# Redesigning a minibinder against ClpS

The target was the ATP-dependent Clp protease adapter protein ClpS from Syntrophus aciditrophicus.

Target sequence: MQNETDVIKNFDQELNIEWEDKVMEPRMYRVILHNDHYTTMDFVVQILMTIFHKPAAQATRIMLDVHRKGQGVCGVYTYDIASTKIAQVHFMARQNEYPLRCSMDEV

Starting binder sequence: QRYLNPEHEPTEEDRKAIDRLIELNLGFSKEELEEIVRAIKESGGFKPESALSFLQSLIRIGENQ

Predicted complex (target, then binder):
Amino acid sequence: MQNETDVIKNFDQELNIEWEDKVMEPRMYRVILHNDHYTTMDFVVQILMTIFHKPAAQATRIMLDVHRKGQGVCGVYTYDIASTKIAQVHFMARQNEYPLRCSMDEV
Amino acid sequence: QRYLNPEHEPTEEDRKAIDRLIELNLGFSKEELEEIVRAIKESGGFKPESALSFLQSLIRIGENQ
């Protein structure tokens, strides 16, 4: 007897049709790191390498942008991923008693 | 015509660390590392212990890869 399986397949197909008719690209967010005078440069590089997966040279360039210009972009992500990375930055910074601030804005 | 402040120029020890970083092939150019040293010595941002100390931290990263 496959009545349960057939009902589940039909339900999934109807939902998939509605989702594909309304398919849209998710909104993307720039994650932004902000300058301060208490966080060390090497900590910022480590954050960029570990949380944002930047190679050492790129992490250093981003850190220097923040240092010189007041802020710099760490990457572009969907809302949920950006929110998670911001929380990770703040958690690690607080563990080291740094005031490092990370935010996002819509692309 | 950029003004070069001698206090911000790389020292002999800075240049040795730069040469080591170039050998580690981390994606830096020599000119870029010299500019990084000048930027750190100008201050105004994140806390630098010293330009040399920062270069040494990058060397440790490269040696651990």

Nothing here was measured; every structure and outcome came from computational prediction.

## Step 1

Swapping binder Gly44 to Ile and Ser57 to Phe left predicted binding essentially unchanged, so the starting sequence remained the working design. In helix 3, Ser57 had only grazed target Asp42, whereas the larger Phe lay against target Asp42, Val45 and Gln46. Loop position 44 stayed at the fringe of the interface. The added contact brought no net benefit in this pairing.

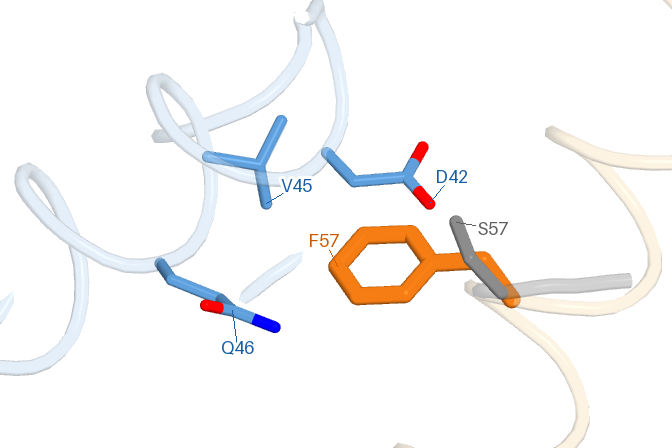
Ser57 to Phe beside target Asp42, Val45 and Gln46, with the old side chain gray, the new one orange and target residues blue. Only one of the repeated predictions is pictured each time, with dashes for its possible hydrogen bonds; a bond that most other predictions lack is treated as absent in the text.

## Step 2

The binder swaps Gly45 to Tyr and Ile61 to Ser were predicted to be probably harmful and were not kept. Loop residue Tyr45 added contacts around target Asn35, His37, His67 and Arg68. In helix 3, Ser61 hydrogen-bonded to target Gln46 but gave up the nonpolar contact of Ile with target Met49, a loss that may have outweighed the gains.

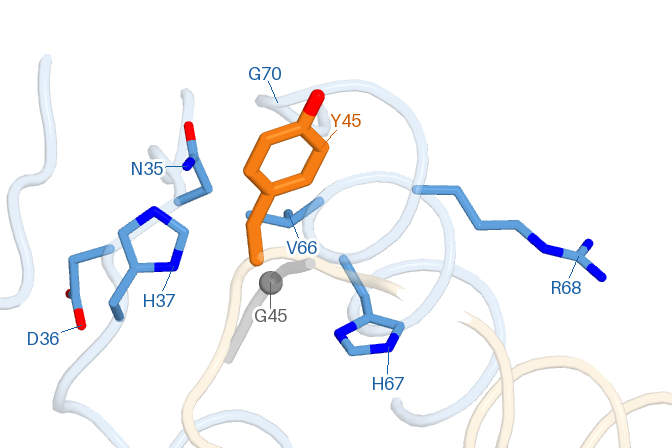
Gly45 to Tyr near target Asn35, His37, His67 and Arg68.

## Step 3

With Leu26 changed to Arg and Lys47 to Tyr, the binder came out far behind in the prediction, and both loop swaps were discarded. Leu26 had merely brushed target Ala57, while Lys47 had rested on target Tyr38 and Thr40 and paired backbones with target Thr39. The variant could not be placed reliably on ClpS, so no new contacts could explain the loss.

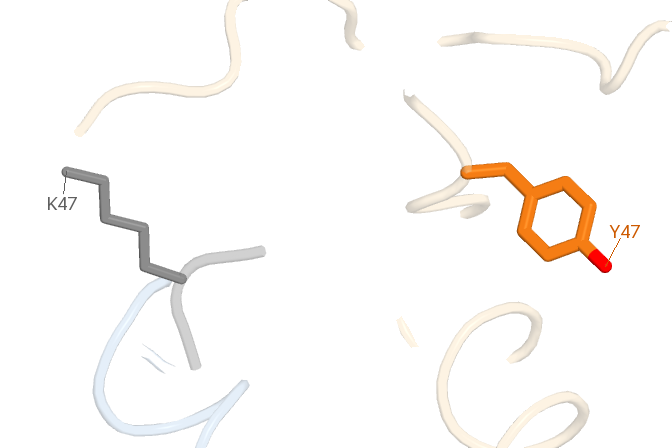
Lys47 to Tyr, with the old binder laid onto the new pose.

## Step 4

Binder Lys47 to Arg and Ser57 to Thr were predicted to be tolerated, and the working design stayed as it was. Arg, also long and positively charged, preserved the contacts with target Tyr38, Thr39 and Thr40. Thr57 added a hydrogen bond to target Asp42, without a net gain.

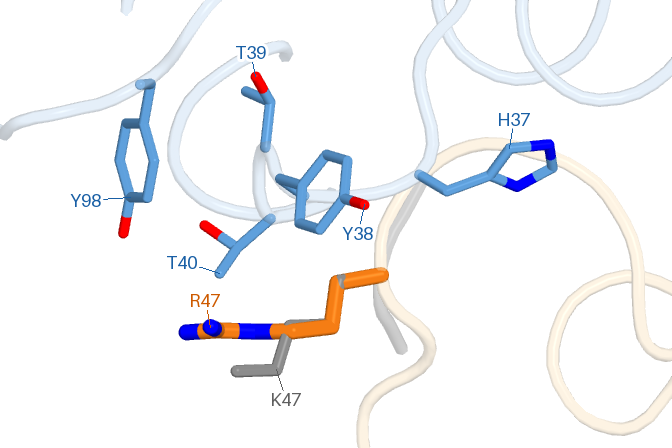
Lys47 to Arg beside target Tyr38, Thr39 and Thr40.

## Step 5

Predicted binding was about the same after binder Glu32 to Asp and Ile40 to His, both in helix 2, and neither was adopted. The shorter acid still formed a salt bridge with target Arg61, and His40 leaned on target Met41 as Ile had. Each replacement seemed able to fill its predecessor's role.

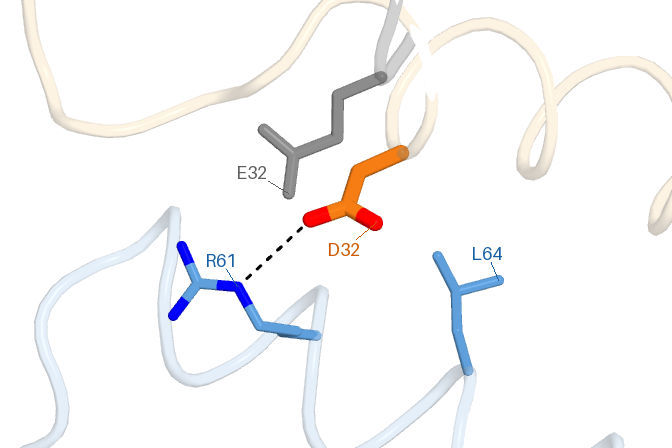
Glu32 to Asp near target Arg61 and Leu64.

## Step 6

Together, binder Glu32 to Tyr, Glu35 to Gln and Gly44 to Thr were predicted to be severely damaging and were rejected. Tyr32 touched and hydrogen-bonded to target Ala57 and Arg61, Gln35 found no lasting partner, and Thr44 only skimmed target His67. Helix 2 thus lost its salt bridges to target Arg61 and Arg68. Removing negative charge opposite these arginines was a plausible cause, although no swap was isolated.

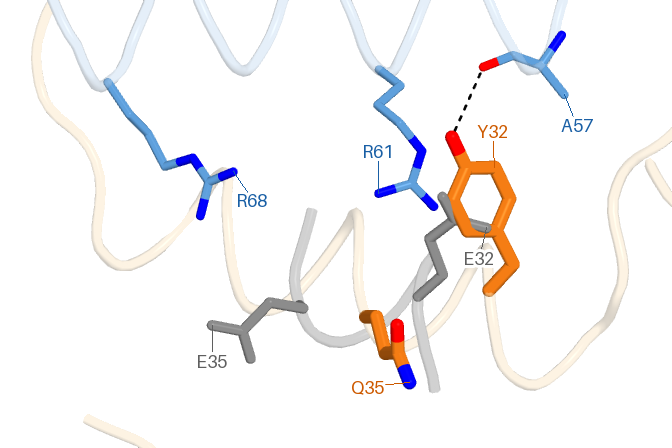
Glu32 to Tyr and Glu35 to Gln with target Ala57, Arg61 and Arg68.

## Step 7

Changing binder Gly27 to Leu and Ser57 to His was predicted to be harmless, but neither swap was carried forward. Loop position 27 bonded to target Arg61 through its backbone, which likely explained why it could accept a side chain. His57 hydrogen-bonded to target Asp42, as Thr had, again with no overall advantage.

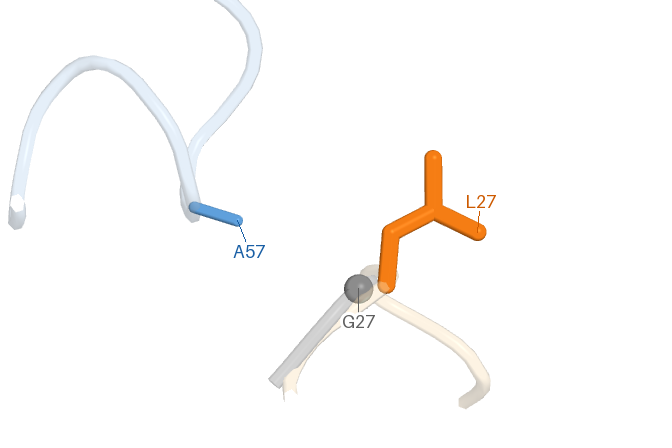
Gly27 to Leu near target Ala57.

## Step 8

The binder carrying Gly45 to His and Phe46 to Gln came out ahead in the prediction and became the working design. Phe46 had filled a largely nonpolar pocket that included target Met41, Val44, Met63, Val66 and Leu100. Gln46 only brushed target His37, and His45 made no persistent contact.

Their neighbors found new partners. Binder Lys47 left target Tyr38 and hydrogen-bonded to target Asn35 and the backbone of target Asp36, while binder Ser43 bonded to target His67. Withdrawing a buried aromatic ring is usually costly, so the contacts at the swapped positions did not explain the gain; the rearranged polar bonds may have compensated.

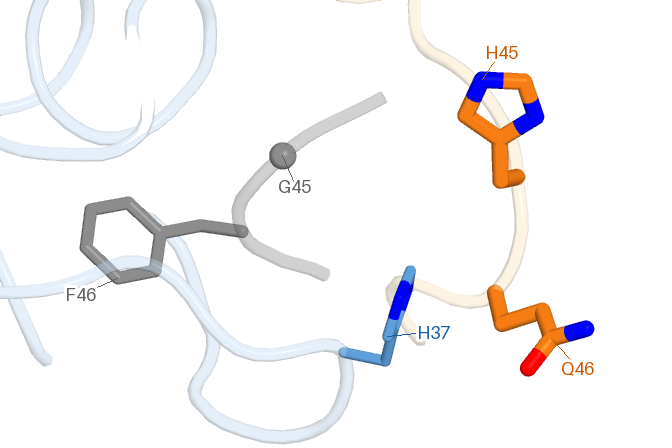
Phe46 to Gln and Gly45 to His near target His37, with the old binder laid onto the new pose.

## Step 9

Binder Phe28 to Gln and Ile36 to Val reduced predicted binding and were dropped. Loop residue Phe28 had covered target Ala57 and Thr60; Gln still touched the former and hydrogen-bonded to the latter. In helix 2, Ile36 had sat against target Thr60 and Leu64, which the shorter Val scarcely reached. This patch appeared to prefer nonpolar bulk, though the swaps' effects could not be separated.

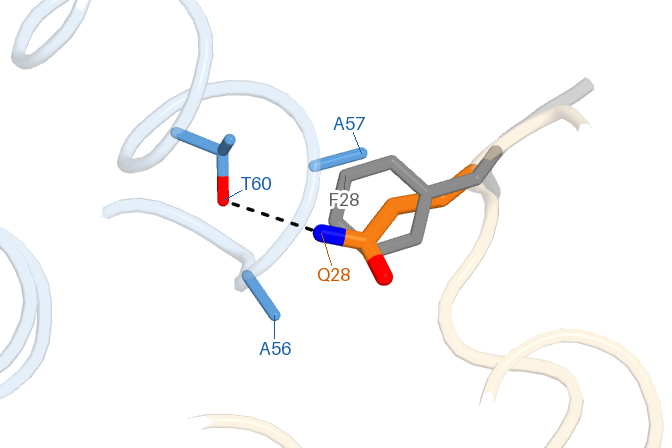
Phe28 to Gln beside target Ala56, Ala57 and Thr60.

## Step 10

Swapping binder Ser43 to Leu, Lys47 to Gln and Phe54 to Tyr was predicted to be slightly harmful, so the working design stood. Leu43, in helix 2, still touched target His67 but could not hydrogen-bond to it. Gln47 rested on target Met41, without the bonds Lys had made to target Asn35, Asp36 and Thr39. In helix 3, Tyr54 kept the ring's contacts and added a bond to target Thr60. The lost polar bonds may have tipped the balance.

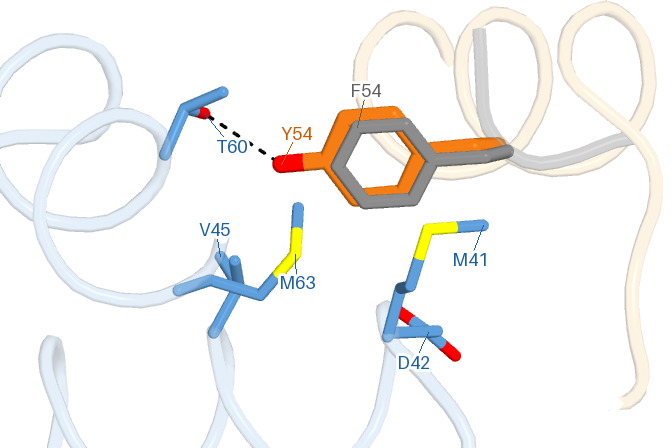
Phe54 to Tyr among target Met41, Asp42, Val45, Thr60 and Met63.

## Step 11

The pair Ala39 to Asp and Ser57 to His left the binder behind in the prediction and was not retained. Asp39, in helix 2, added a salt bridge to the existing contact with target Arg68, and position 57 stayed against target Asp42. These contacts offered no clear explanation, although binder Ile36 lost touch with target Thr60, possibly reflecting a poorer fit of the helix.

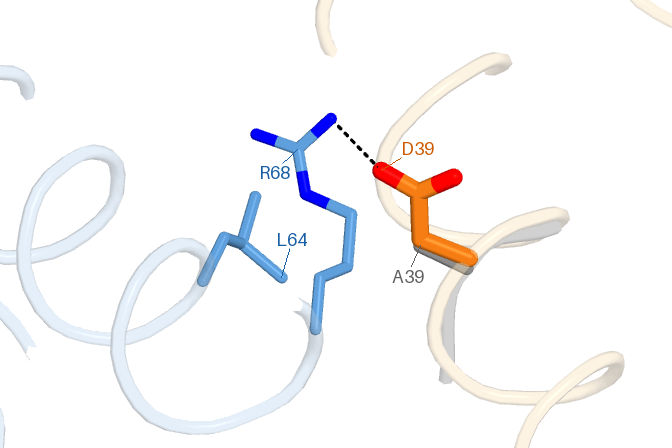
Ala39 to Asp near target Leu64 and Arg68.

## Step 12

After binder Gln46 to His, Phe54 to Tyr and Leu58 to Ile, predicted binding was greatly reduced, and the swaps were discarded. Each had gained something locally: His46 hydrogen-bonded to target His37, Tyr54 bonded to target Thr60, and Ile58 in helix 3 settled against target Val45. However, binder Lys47 lost its bonds to target Asn35 and Asp36, and binder Ser43 its bond to target His67. The same losses accompanied the much milder setback in step 10, so they were at best a partial explanation.

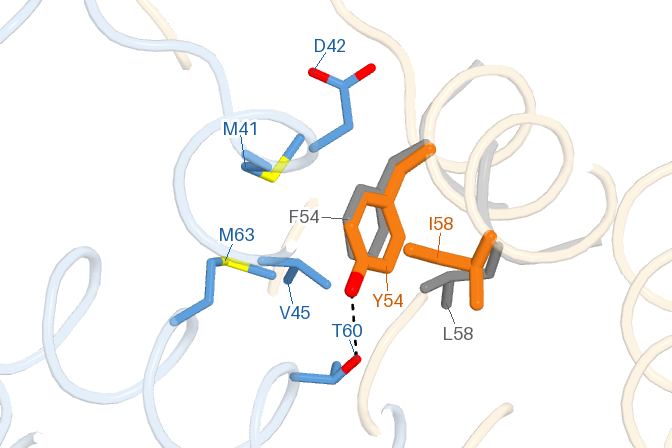
Phe54 to Tyr and Leu58 to Ile among target Met41, Asp42, Val45, Thr60 and Met63.

## Step 13

Returning binder His45 to Gly while changing Ser57 to Phe was predicted to be slightly advantageous, and both swaps entered the working design. Position 45 had no stable target partner before or after. Phe57 extended the contact from target Asp42 to target Val45 and Gln46, perhaps burying more surface. The same contacts had brought no gain in step 1, so the surrounding sequence or the flexible Gly may have mattered too.

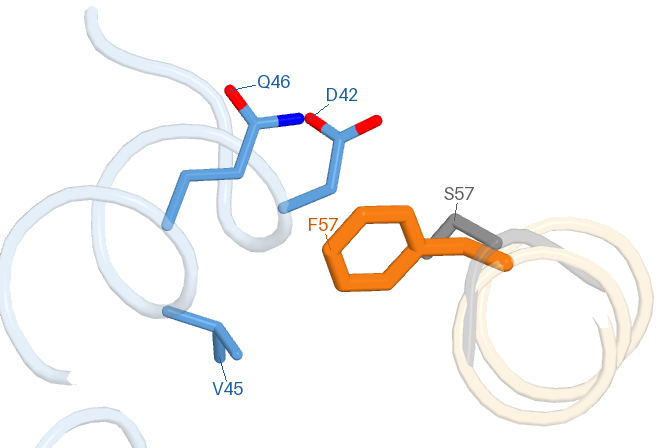
Ser57 to Phe beside target Asp42, Val45 and Gln46.

## Step 14

Binder Ala39 to Glu, Glu42 to Lys and Pro48 to Gln improved predicted binding, and all were carried forward. Glu39 formed a salt bridge with target Arg68 and, being longer than the Asp of step 11, also lay along target Leu64 and His67. Binder position 42 remained out of steady contact.

In the loop, Pro48 had touched target Thr40, whereas Gln48 met target Met41 and hydrogen-bonded to the side chain and backbone of target Asp42. Binder Lys47 also paired backbones with target Met41, while binder Ser43 let go of target His67. Both Glu39 and Gln48 plausibly contributed, but neither was tested alone.

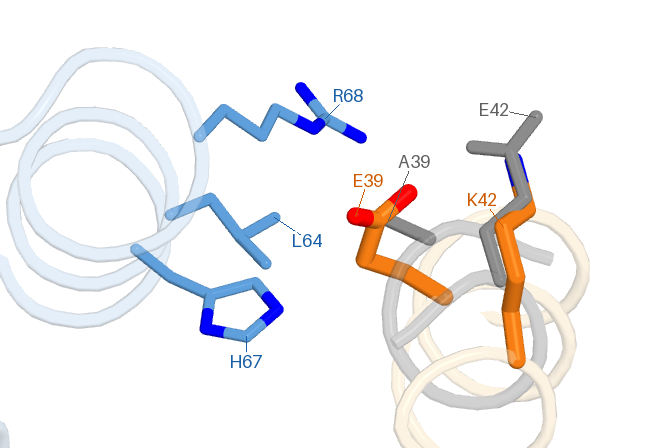
Ala39 to Glu and Glu42 to Lys with target Leu64, His67 and Arg68.

## Step 15

Binder Pro6 to Glu and Gln46 to Phe came out about level in the prediction and were not adopted. Loop position 6 made no lasting contact either way. Unlike the unengaged Gln, Phe46 entered the pocket containing target Met41, Val44 and Val66. Meanwhile binder Phe28, Ile36 and Glu39 lost contact with target Ala56, Thr60 and His67, respectively, suggesting that filling the pocket traded against fit elsewhere.

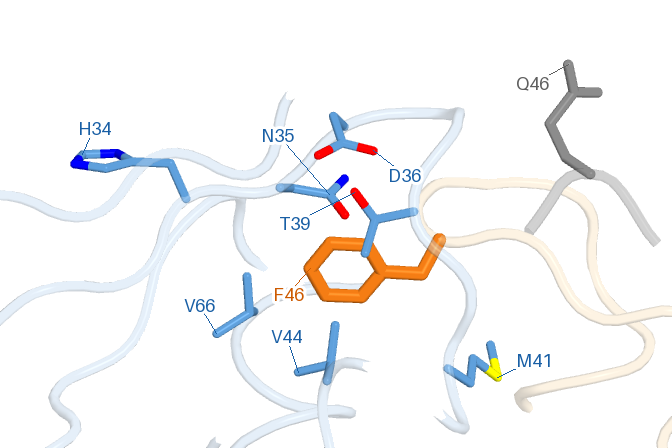
Gln46 to Phe among target Asn35, Asp36, Met41, Val44 and Val66, with the old binder laid onto the new pose.

## Step 16

In binder helix 3, Phe54 to Met and Ile61 to Leu were predicted to be damaging and were rejected. Leu61 kept the contact with target Met49. Met54 still touched target Met41, Asp42 and Val45, but no longer reached target Thr60 or Met63. Loss of the broad ring spanning these helical surfaces seemed the likelier cause, though it was not isolated.

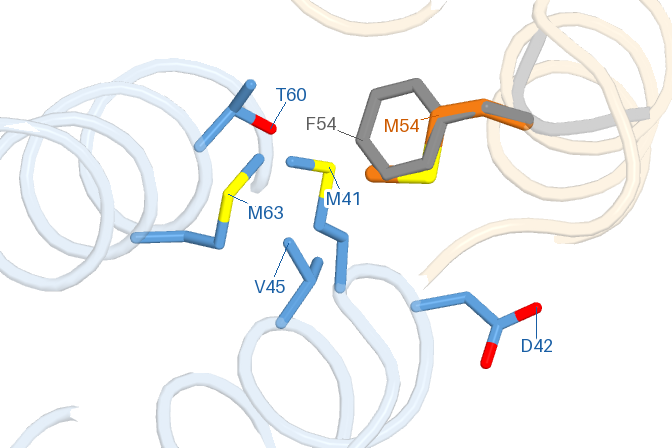
Phe54 to Met among target Met41, Asp42, Val45, Thr60 and Met63.

## Step 17

Binder His8 to Leu, Ile36 to Thr and Gln46 to Phe were predicted to be tolerated, without displacing the working design. Loop position 8 had no steady partner, and Thr36 kept target Leu64 but lost target Thr60. Phe46 again filled the pocket, while binder Glu39 lost its packing against target His67 and Arg68. Gains and losses may once more have cancelled.

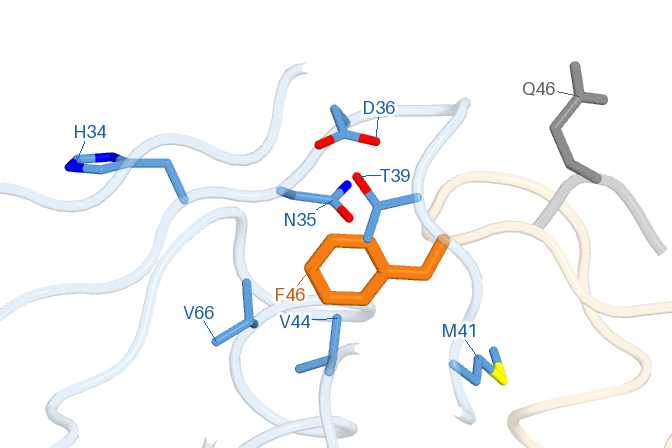
Gln46 to Phe near target Asn35, Thr39, Met41, Val44 and Val66, with the old binder laid onto the new pose.

## The final design

The best design was that of step 14, which came out far ahead of the start in the prediction and had a confidently modelled interface. It carried Ala39 to Glu, Glu42 to Lys, Phe46 to Gln, Pro48 to Gln and Ser57 to Phe.

Final binder sequence: QRYLNPEHEPTEEDRKAIDRLIELNLGFSKEELEEIVREIKKSGGQKQESALSFLQFLIRIGENQ

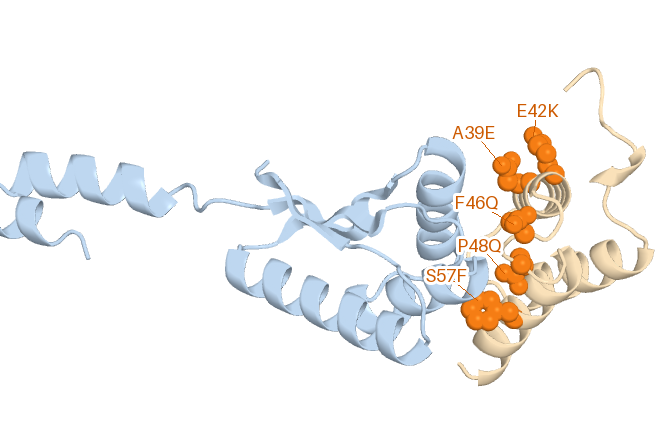
The final complex, with the target pale blue, the binder pale orange and side chains that differ from the start as orange spheres.

## What ClpS wanted from a binder

The predictions favored large nonpolar side chains over the target's helices. Binder Phe54 spanned target Met41, Val45, Thr60 and Met63, supported by binder Phe28, Ile36, Phe57 and Ile61. They also favored acids facing target Arg61 and Arg68: Glu or Asp at binder position 32, and the longer Glu at 39. In the binder loop, the preferred design used Lys47 to hydrogen-bond with target Asn35 and Asp36, and Gln48 with target Asp42. Filling the pocket with binder Phe46 offered no net advantage over Gln.

The combinations to avoid were those that neutralized binder positions 32 and 35 together, trimmed nonpolar bulk at 28 and 36 together, or removed the ring at 54. Extra hydrogen bonds or salt bridges did not by themselves ensure better predicted binding; each had to be weighed against the contacts lost elsewhere.